# A nanobody at the pocket of a fungal peptidylprolyl isomerase

The surface this nanobody covers, on a peptidylprolyl isomerase from Ascomycota, is a pocket lined with aromatic and aliphatic side chains. One rim carries charged and polar groups, while another is formed by a largely nonpolar loop.

Target sequence: MGVTKQLISPGNGTDKPKQGDTITMEYTGTLYDANAPDNKGKQFDSSVGRGDFQTKIGVGQVIRGWDEGVLSADGGMTLGEKCRLTITGDYAYGSRGFPGLIPPNATLVFDVQLKGINSKMM

Starting nanobody: QGQLVESGGGLVQPGGSLRLSCADAGDKFKSNVLAWYRQAPGKERELVARIFTDGSTYYADFVKGRFTISRDNAKSTLYLQMNSLKPEDTAMYYCARGYLLEVGKMYWGQGTRVTVSA

Here is the predicted structure of the unmutated complex.
């Protein structure tokens, strides 16, 4: 599977996003580093300090590892949940990477918190 | 969400300089990755420079050293300082914005023309 989920803090256990929902997320993305604590290498992006990120989920608007990590991995996230998503390159930016920031085929680590599903907020 | 409006293009001799600006009236400017692209007649649109939310930058190999991208989040304005211009820099220059995570989704301006004539 191209995404692996590690629970950091449980959500409410009941409210799960569905395909097409707008989610509100706090996130920090790092390059995978096998030798770093929690495998979190160089940070390439974060919503912290810039306002939470909103996107439709499950429709290919974001990288595949987010679509599957949020909706499916370990039964899907619930409102308020914090988790760590480890996402292989083919579920992220692929062989192209993101020039200047993300190398080709890079595995990524995202610490995320699901703060909202549509209008329902944690 | 606002409109992206480029300005500062024009006609310049080889070796000259221009400063392009891109104004964005939206309130999400500081959360976006910003870029300048260009398109010469008959060619595909190509990346010139990118600036990330943390201020770090990326330049295409052909413009490295001659151009400087910068952003002013307080004024919601993206800049491209272009020095040592060459005839091959002649193109329409477009600003673009988007989120890193939102694959394939970029918002484009109308463009500003740069002509470098020998």
């Amino acid at each position: 599977m191209g995404v692996t989920k590690q629970l950091i803090s449980p959500g409410n256990g009941t409210d799960k996003p569905k395909q097409g929902d707008t989610i509100t997320m706090e996130y920090t993305g790092t390059l995978y580093d096998a030798n770093a604590p929690d495998n979190k290498g160089k940070q390439f992006d974060s919503s912290v300090g810039r306002g939470d990120f909103q996107t439709k989920i499950g429709v290919g608007q974001v990288i595949r590892g987010w679509d599957e990590g949020v909706l499916s991995a370990d039964g899907g996230m619930t409102l308020g949940e914090k988790c760590r998503l480890t996402i292989t390159g083919d579920y992220a930016y692929g062989s192209r990477g993101f020039p200047g920031l993300i190398p080709p085929n890079a595995t990524l680590v995202f610490d995320v918190q699901l703060k909202g599903i549509n209008s329902k907020m944690m | 969400q606002g409109q992206l409006v480029e300005s500062g293009g024009g006609l310049v001799q080889p070796g000259g300089s221009l400063r392009l600006s891109c104004a964005d009236a939206g309130d999400k400017f500081k959360s976006n990755v910003l870029a300048w692209y260009r398109q010469a007649p008959g060619k595909e649109r190509e990346l010139v420079a990118r600036i990330f939310t943390d201020g770090s930058t990326y330049y295409a190999d052909f413009v490295k050293g001659r151009f400087t991208i910068s952003r002013d989040n307080a004024k919601s304005t993206l800049y491209l300082q272009m020095n040592s211009l060459k005839p091959e820099d002649t193109a329409m220059y477009y600003c673009a914005r988007g989120y890193l995570l939102e694959v394939g989704k970029m918002y484009w301006g109308q463009g500003t023309r740069v002509t470098v004539s020998a």

Both chains are numbered sequentially, without an antibody numbering scheme. Target Y27, F53, V62, I63, W66 and F110 line the pocket, with Q61 and Y93 nearby. Target Q43, F44, D45 and R50 make up the more polar rim, and the nonpolar loop runs from F98 to I102.

All structures and effects on binding here are a prediction model's presumably reasonable guesses, not measurements. Each variant is built on and compared with the incumbent, the best design so far. Edits always refer to the binder.

## Variant 1: T53F

With T53F in CDR2, the design ranks far better and becomes the incumbent. Both side chains lie against target R50, but a ring may offer the arginine a broader face. Binder N32 also gains a hydrogen bond to target D45 and contact with target R50, while binder S31 loses a backbone bond, so the benefit may be partly indirect.

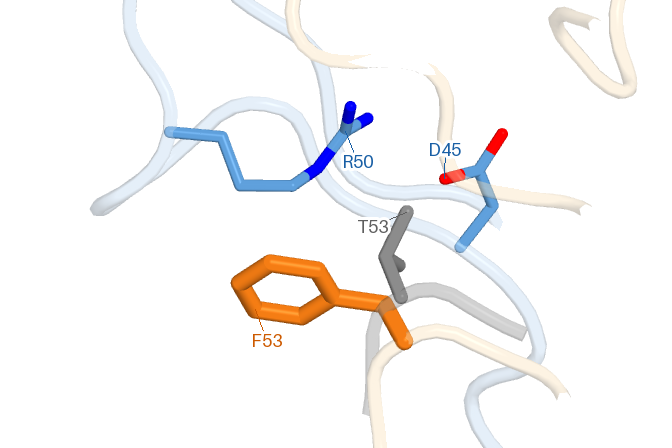
T53F beside target D45 and R50, with the old side chain gray, the new one orange and target residues blue. Throughout, dashed lines are the polar contacts of just the one model drawn; a bond that most other predictions lack is treated as absent in the text.

## Variant 2: D54L and Y99H

Pairing D54L in CDR2 with Y99H in CDR3 increases predicted affinity, and both edits carry forward. The histidine keeps the tyrosine's contact with target F53 and adds packing and a hydrogen bond to target Y27. The leucine only grazes target Q43, though removing a negative charge near target D45 could help. Either edit may be responsible.

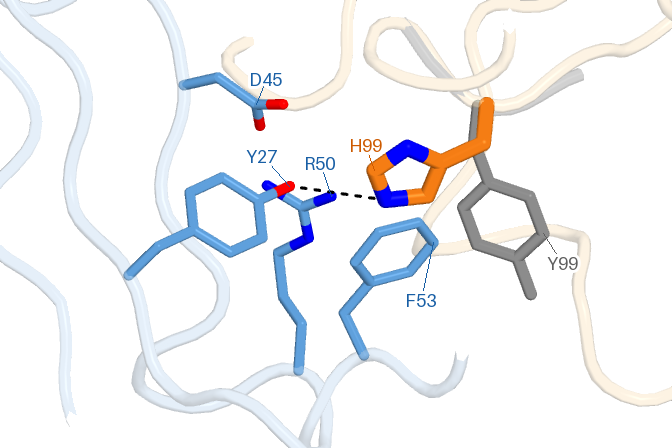
Y99H with target Y27, D45, R50 and F53.

## Variant 3: R50Y, L101F and V103I

R50Y in CDR2, with L101F and V103I in CDR3, ranks far worse. Each position loses a hydrogen bond to the target backbone, at P99, I63 and Q61 respectively. The phenylalanine still reaches the aromatic lining, but its bulk may push CDR3 out of register.

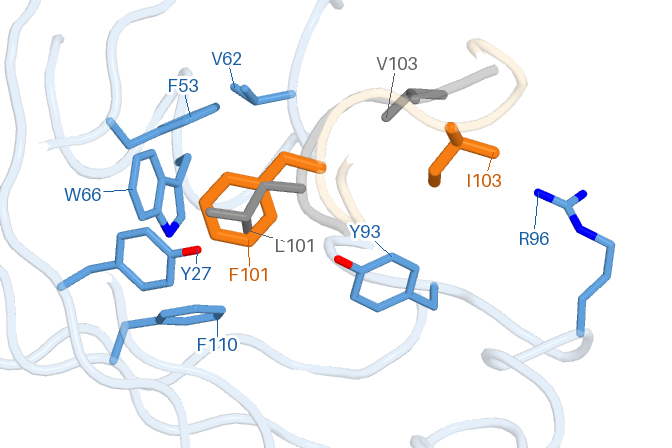
L101F and V103I with target Y27, F53, V62, W66, Y93 and F110.

## Variant 4: S31R, F52E and Y58W

Combining S31R in CDR1 with F52E and Y58W in CDR2 is predicted to weaken binding. The arginine adds contacts at target R50 and G51. However, the glutamate gives up target F98 and G100, and the tryptophan also loses G100. A carboxylate is probably a poor replacement for a ring against this nonpolar loop.

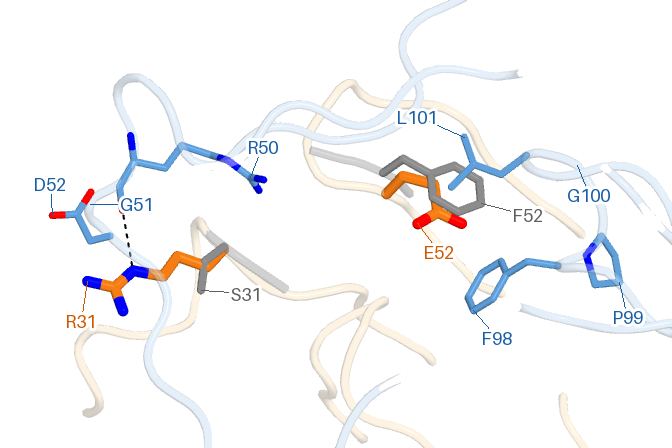
F52E and S31R with target R50, G51, F98, G100 and L101.

## Variant 5: Y58R and L101V

The variant carrying Y58R and L101V is expected to be a weaker binder. The arginine preserves contact with target P99 and G100. The valine keeps the backbone bond to target I63 but no longer packs against that residue or target Y27, suggesting that it underfills the pocket.

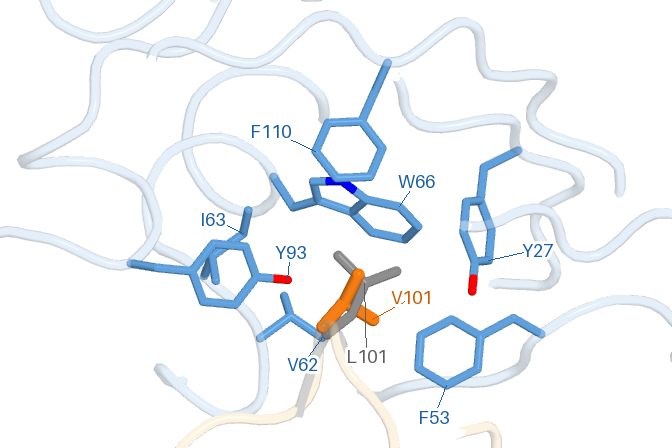
L101V among target Y27, F53, I63, W66 and F110.

## Variant 6: S31E, F53K, H99L and L101W

Together, S31E, F53K, H99L and L101W rank far worse. The nanobody cannot be placed reliably, so its new contacts are unknown. Tryptophan may crowd the pocket, lysine may repel target R50, and leucine cannot reproduce the histidine's hydrogen bond to target Y27.

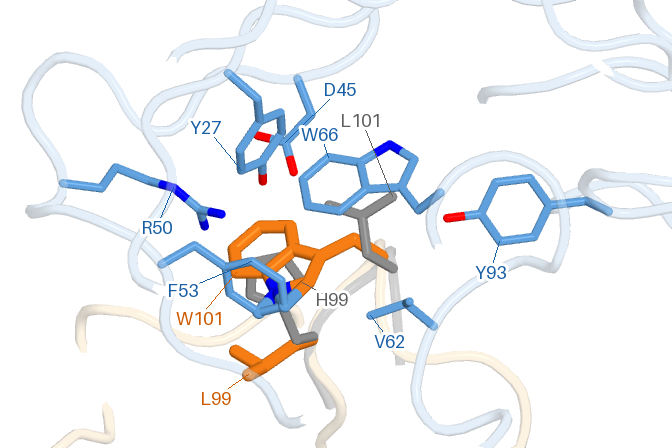
L101W and H99L with target Y27, F53, V62 and W66.

## Variant 7: K30S and Y58K

After K30S in CDR1 and Y58K in CDR2, predicted affinity decreases. The serine loses a glancing contact with target R50, and the new lysine retains target G100 but not P99. Aromatic rings often stack well on proline, so losing that pairing may contribute.

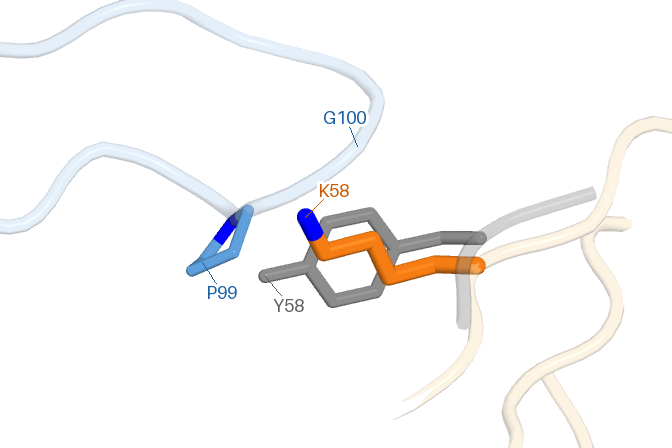
Y58K beside target P99 and G100.

## Variant 8: S31L, R50E, L54Y and L100Y

S31L, R50E, L54Y and the CDR3 edit L100Y are predicted to weaken binding greatly, and no dependable arrangement of the complex emerges. In the incumbent, binder L100 nestles among target F44, D45, Y93, F98 and L101. Tyrosine may be too large for that space, although the charge reversal or the other edits could also be responsible.

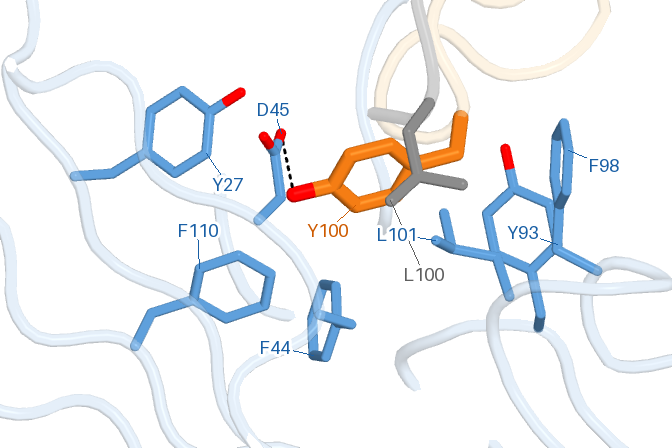
L100Y among target F44, D45, Y93, F98 and L101.

## Variant 9: S31T, F53T and Y58N

With S31T, F53T and Y58N, the design ranks better and takes over as incumbent. Binder T53 hydrogen-bonds to target D45, and binder L54 now settles against target Q43, F44 and D45. Binder T31 trades a backbone bond to target R50 for packing, while the asparagine keeps target G100 but loses P99.

This reverses the edit of variant 1, but in a different setting. The preference at binder position 53 may depend on whether its neighbor is aspartate or leucine, though the accompanying edits leave that uncertain.

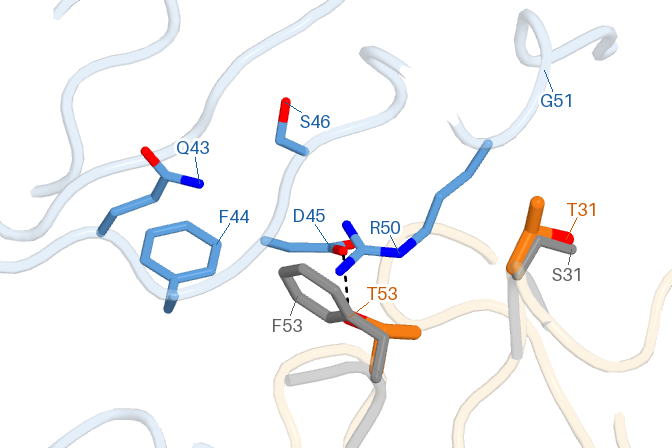
F53T and S31T with target Q43, F44, D45 and R50.

## Variant 10: T31S, F52Y, N58Y and G104N

T31S, F52Y, N58Y and the CDR3 edit G104N are predicted to strengthen binding, and all are kept. Binder Y52 retains ring contacts with target F98 and L101 and adds a hydrogen bond to the backbone of target P99, on which binder Y58 now rests. Binder S31 only brushes the target, and N104 makes no lasting contact. A better fit to the nonpolar loop plausibly outweighs the packing lost between binder R50 and target F98, and between binder L100 and target Y93.

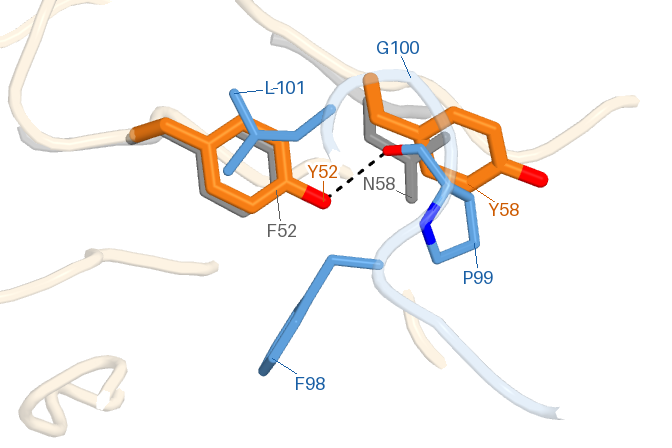
F52Y and N58Y against target F98, P99, G100 and L101.

## Variant 11: Y52F, L54I and K105Q

Y52F, L54I and the CDR3 edit K105Q leave predicted affinity about unchanged, so the incumbent stays. The phenylalanine loses the bond to target P99 but gains G100, and the isoleucine exchanges target Q43 and D45 for target L101. The glutamine drops a faint contact with target Q61. These trades, with added packing elsewhere, appear to balance, suggesting that the tyrosine hydroxyl is dispensable.

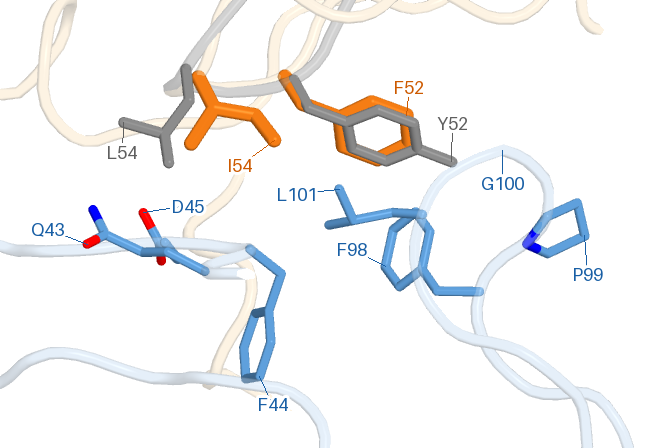
L54I and Y52F with target Q43, F44, D45 and F98 through L101.

## Variant 12: K30W and E102V

K30W together with E102V in CDR3 ranks worse. The tryptophan adds hydrogen bonding to target R50, and the valine touches target F53 as the glutamate does. These local contacts do not explain the decline, although binder L100 separates from target F44.

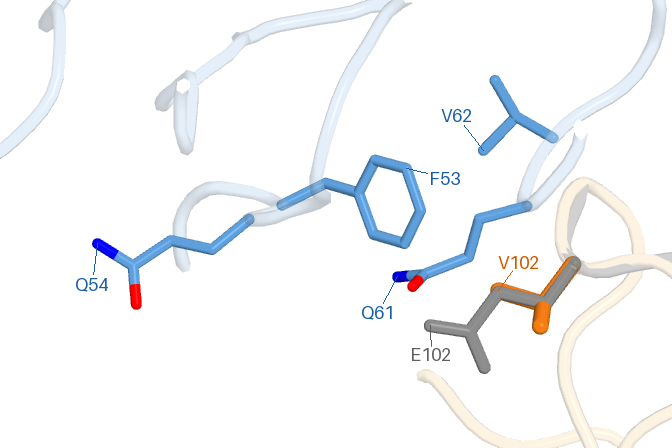
E102V near target F53, Q54, Q61 and V62.

## Variant 13: R50F, Y52T and H99F

With R50F, Y52T and H99F, predicted affinity decreases sharply. Binder F50 rests on target F98, but the threonine loses that residue and the bond to target P99. Binder F99 no longer engages target Y27, and binder T53 loses its bond to target D45. New bonds from binder E102 to target T55 and Q61 apparently cannot make up for the loosening on both rims.

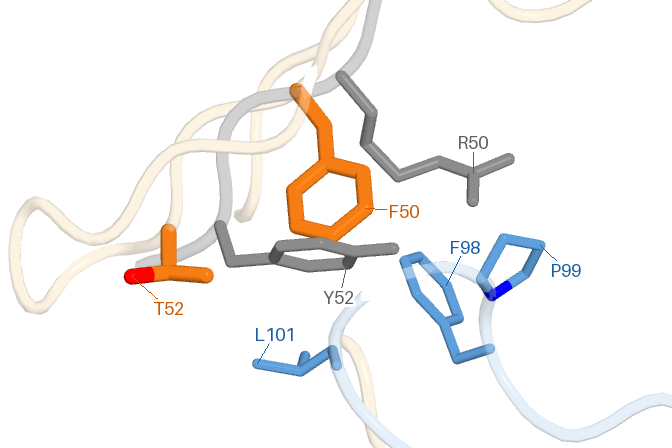
Y52T and R50F beside target F98, P99 and L101.

## Variant 14: L101Y

On its own, L101Y ranks far worse. The tyrosine keeps the backbone bond to target I63, reaches target F44 and even hydrogen-bonds to target D45, but it loses the leucine's packing on target F53 and I63. The pocket seems to favor a snug aliphatic shape over a longer, polar-tipped ring, despite the extra bond.

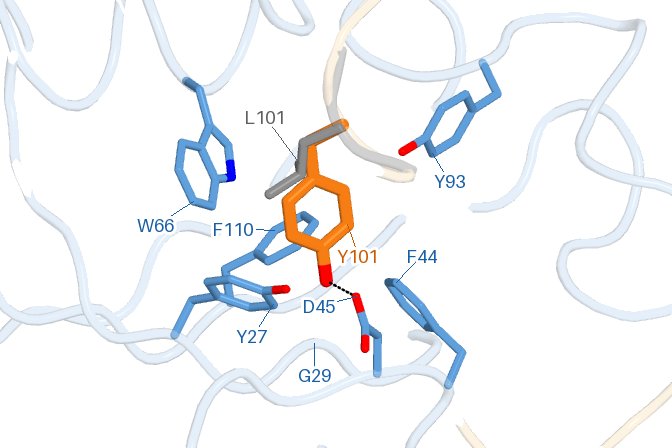
L101Y among target Y27, F44, D45, W66 and F110.

## Variant 15: S31E and L100A

A design with S31E and L100A is expected to be a much weaker binder. The glutamate, like the serine, only skims the target. The alanine preserves the backbone bond to target Y93 and contact with F98, but cannot reach target F44, D45 or L101. Lost nonpolar burial is the likelier cause.

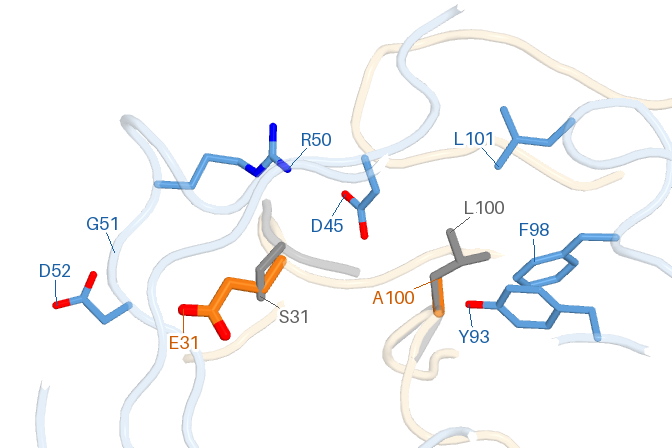
L100A and S31E with target D45, R50, Y93, F98 and L101.

## Variant 16: V103P

V103P ranks about the same and is not adopted. Proline has no amide hydrogen, and the backbone bond to target Q61 disappears. Its ring keeps target I63 and shifts from Q61 and V62 toward Y93 and F98, while binder E102 gains bonds to target T55 and Q61. These gains may offset the loss.

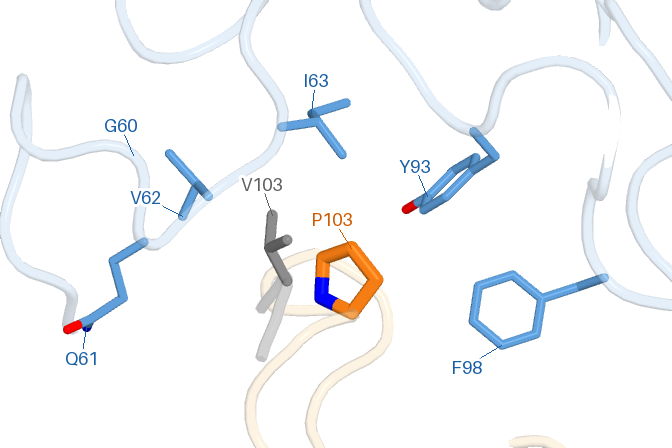
V103P with target Q61, V62, I63, Y93 and F98.

## Variant 17: H99M and L100K

Introducing H99M and L100K greatly decreases predicted affinity and leaves the binding geometry uncertain. Methionine is unlikely to replace the histidine's bond to target Y27, and lysine would bring a charge into a mostly nonpolar space. Either could unseat CDR3.

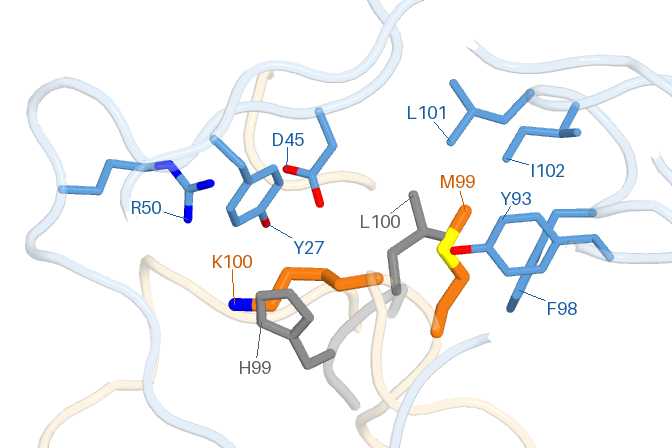
L100K and H99M with target Y27, D45, Y93, F98 and L101.

## Variant 18: Y52L, L54F and Y58L

The CDR2 edits Y52L, L54F and Y58L rank far worse. Binder L52 loses target F98 and the bond to P99, although binder L58 still meets that proline. Binder F54 sits only loosely on the polar rim, and binder T53 loses its bond to target D45. Shape seems to matter here beyond hydrophobicity alone.

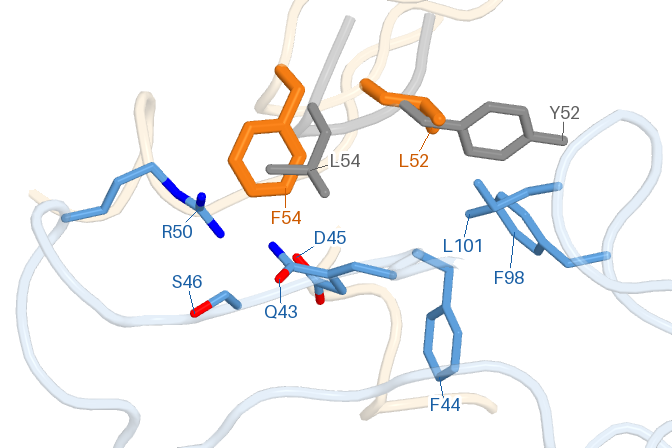
L54F and Y52L with target Q43, F44, D45, R50, F98 and L101.

## Variant 19: T53Q and L54E

T53Q with L54E is predicted to weaken binding substantially. The glutamine leans on target R50 instead of bonding to D45, and the glutamate leaves target Q43, F44 and D45 for target L101. Binder L100 also loses target F44. Repulsion between the glutamate and target D45 is a plausible cause, which new hydrogen bonds from CDR1 do not overcome.

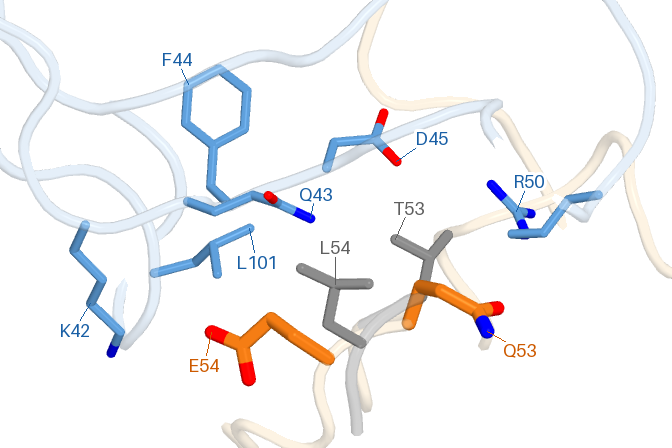
L54E and T53Q with target Q43, F44, D45, R50 and L101.

## The resulting design

Variant 10 is the best of the series and ranks far better than the start, with a confidently predicted interface. Its net edits are F52Y, D54L, Y99H and G104N.

Final nanobody: QGQLVESGGGLVQPGGSLRLSCADAGDKFKSNVLAWYRQAPGKERELVARIYTLGSTYYADFVKGRFTISRDNAKSTLYLQMNSLKPEDTAMYYCARGHLLEVNKMYWGQGTRVTVSA

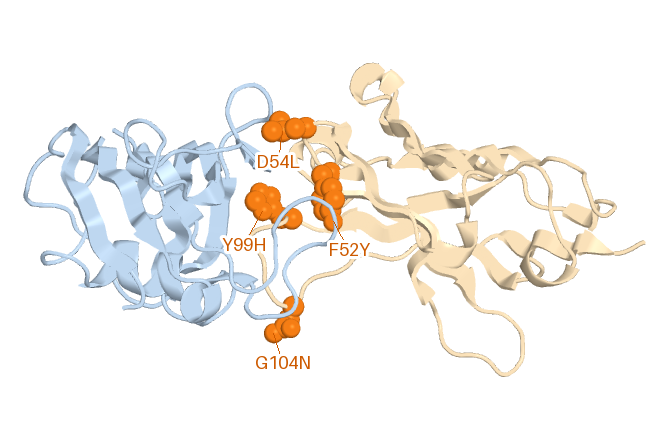
The whole final complex, with the target pale blue, the binder pale orange and side chains that differ from the start as orange spheres.

## What this target wants from a binder

The predictions favor a CDR3 anchored by leucines. Binder L101 fills the aromatic pocket and pairs its backbone with target I63, while binder L100 bridges the rims and bonds through its backbone to target Y93. Every variant replacing either ranks worse, though only L101Y is tested alone. Beside them, binder H99 offers a compact ring that can hydrogen-bond to target Y27. Binder position 103 accepts valine or proline.

In CDR2, the favored pattern is tyrosine or phenylalanine at 52 against the nonpolar loop, and leucine or isoleucine at 54 against target F44. Binder position 53 appears to depend on context, with phenylalanine favored beside D54 and threonine, bonded to target D45, present in the best designs with L54. Tyrosine at binder position 58 suits target P99, although asparagine also appears in an improved variant.

The predictions argue against enlarging, shrinking or charging the leucine anchors, removing the ring at binder position 52, and placing an acid at 54, with most of this evidence coming from combined edits. Added hydrogen bonds do not rescue the variants that disturb this nonpolar fit.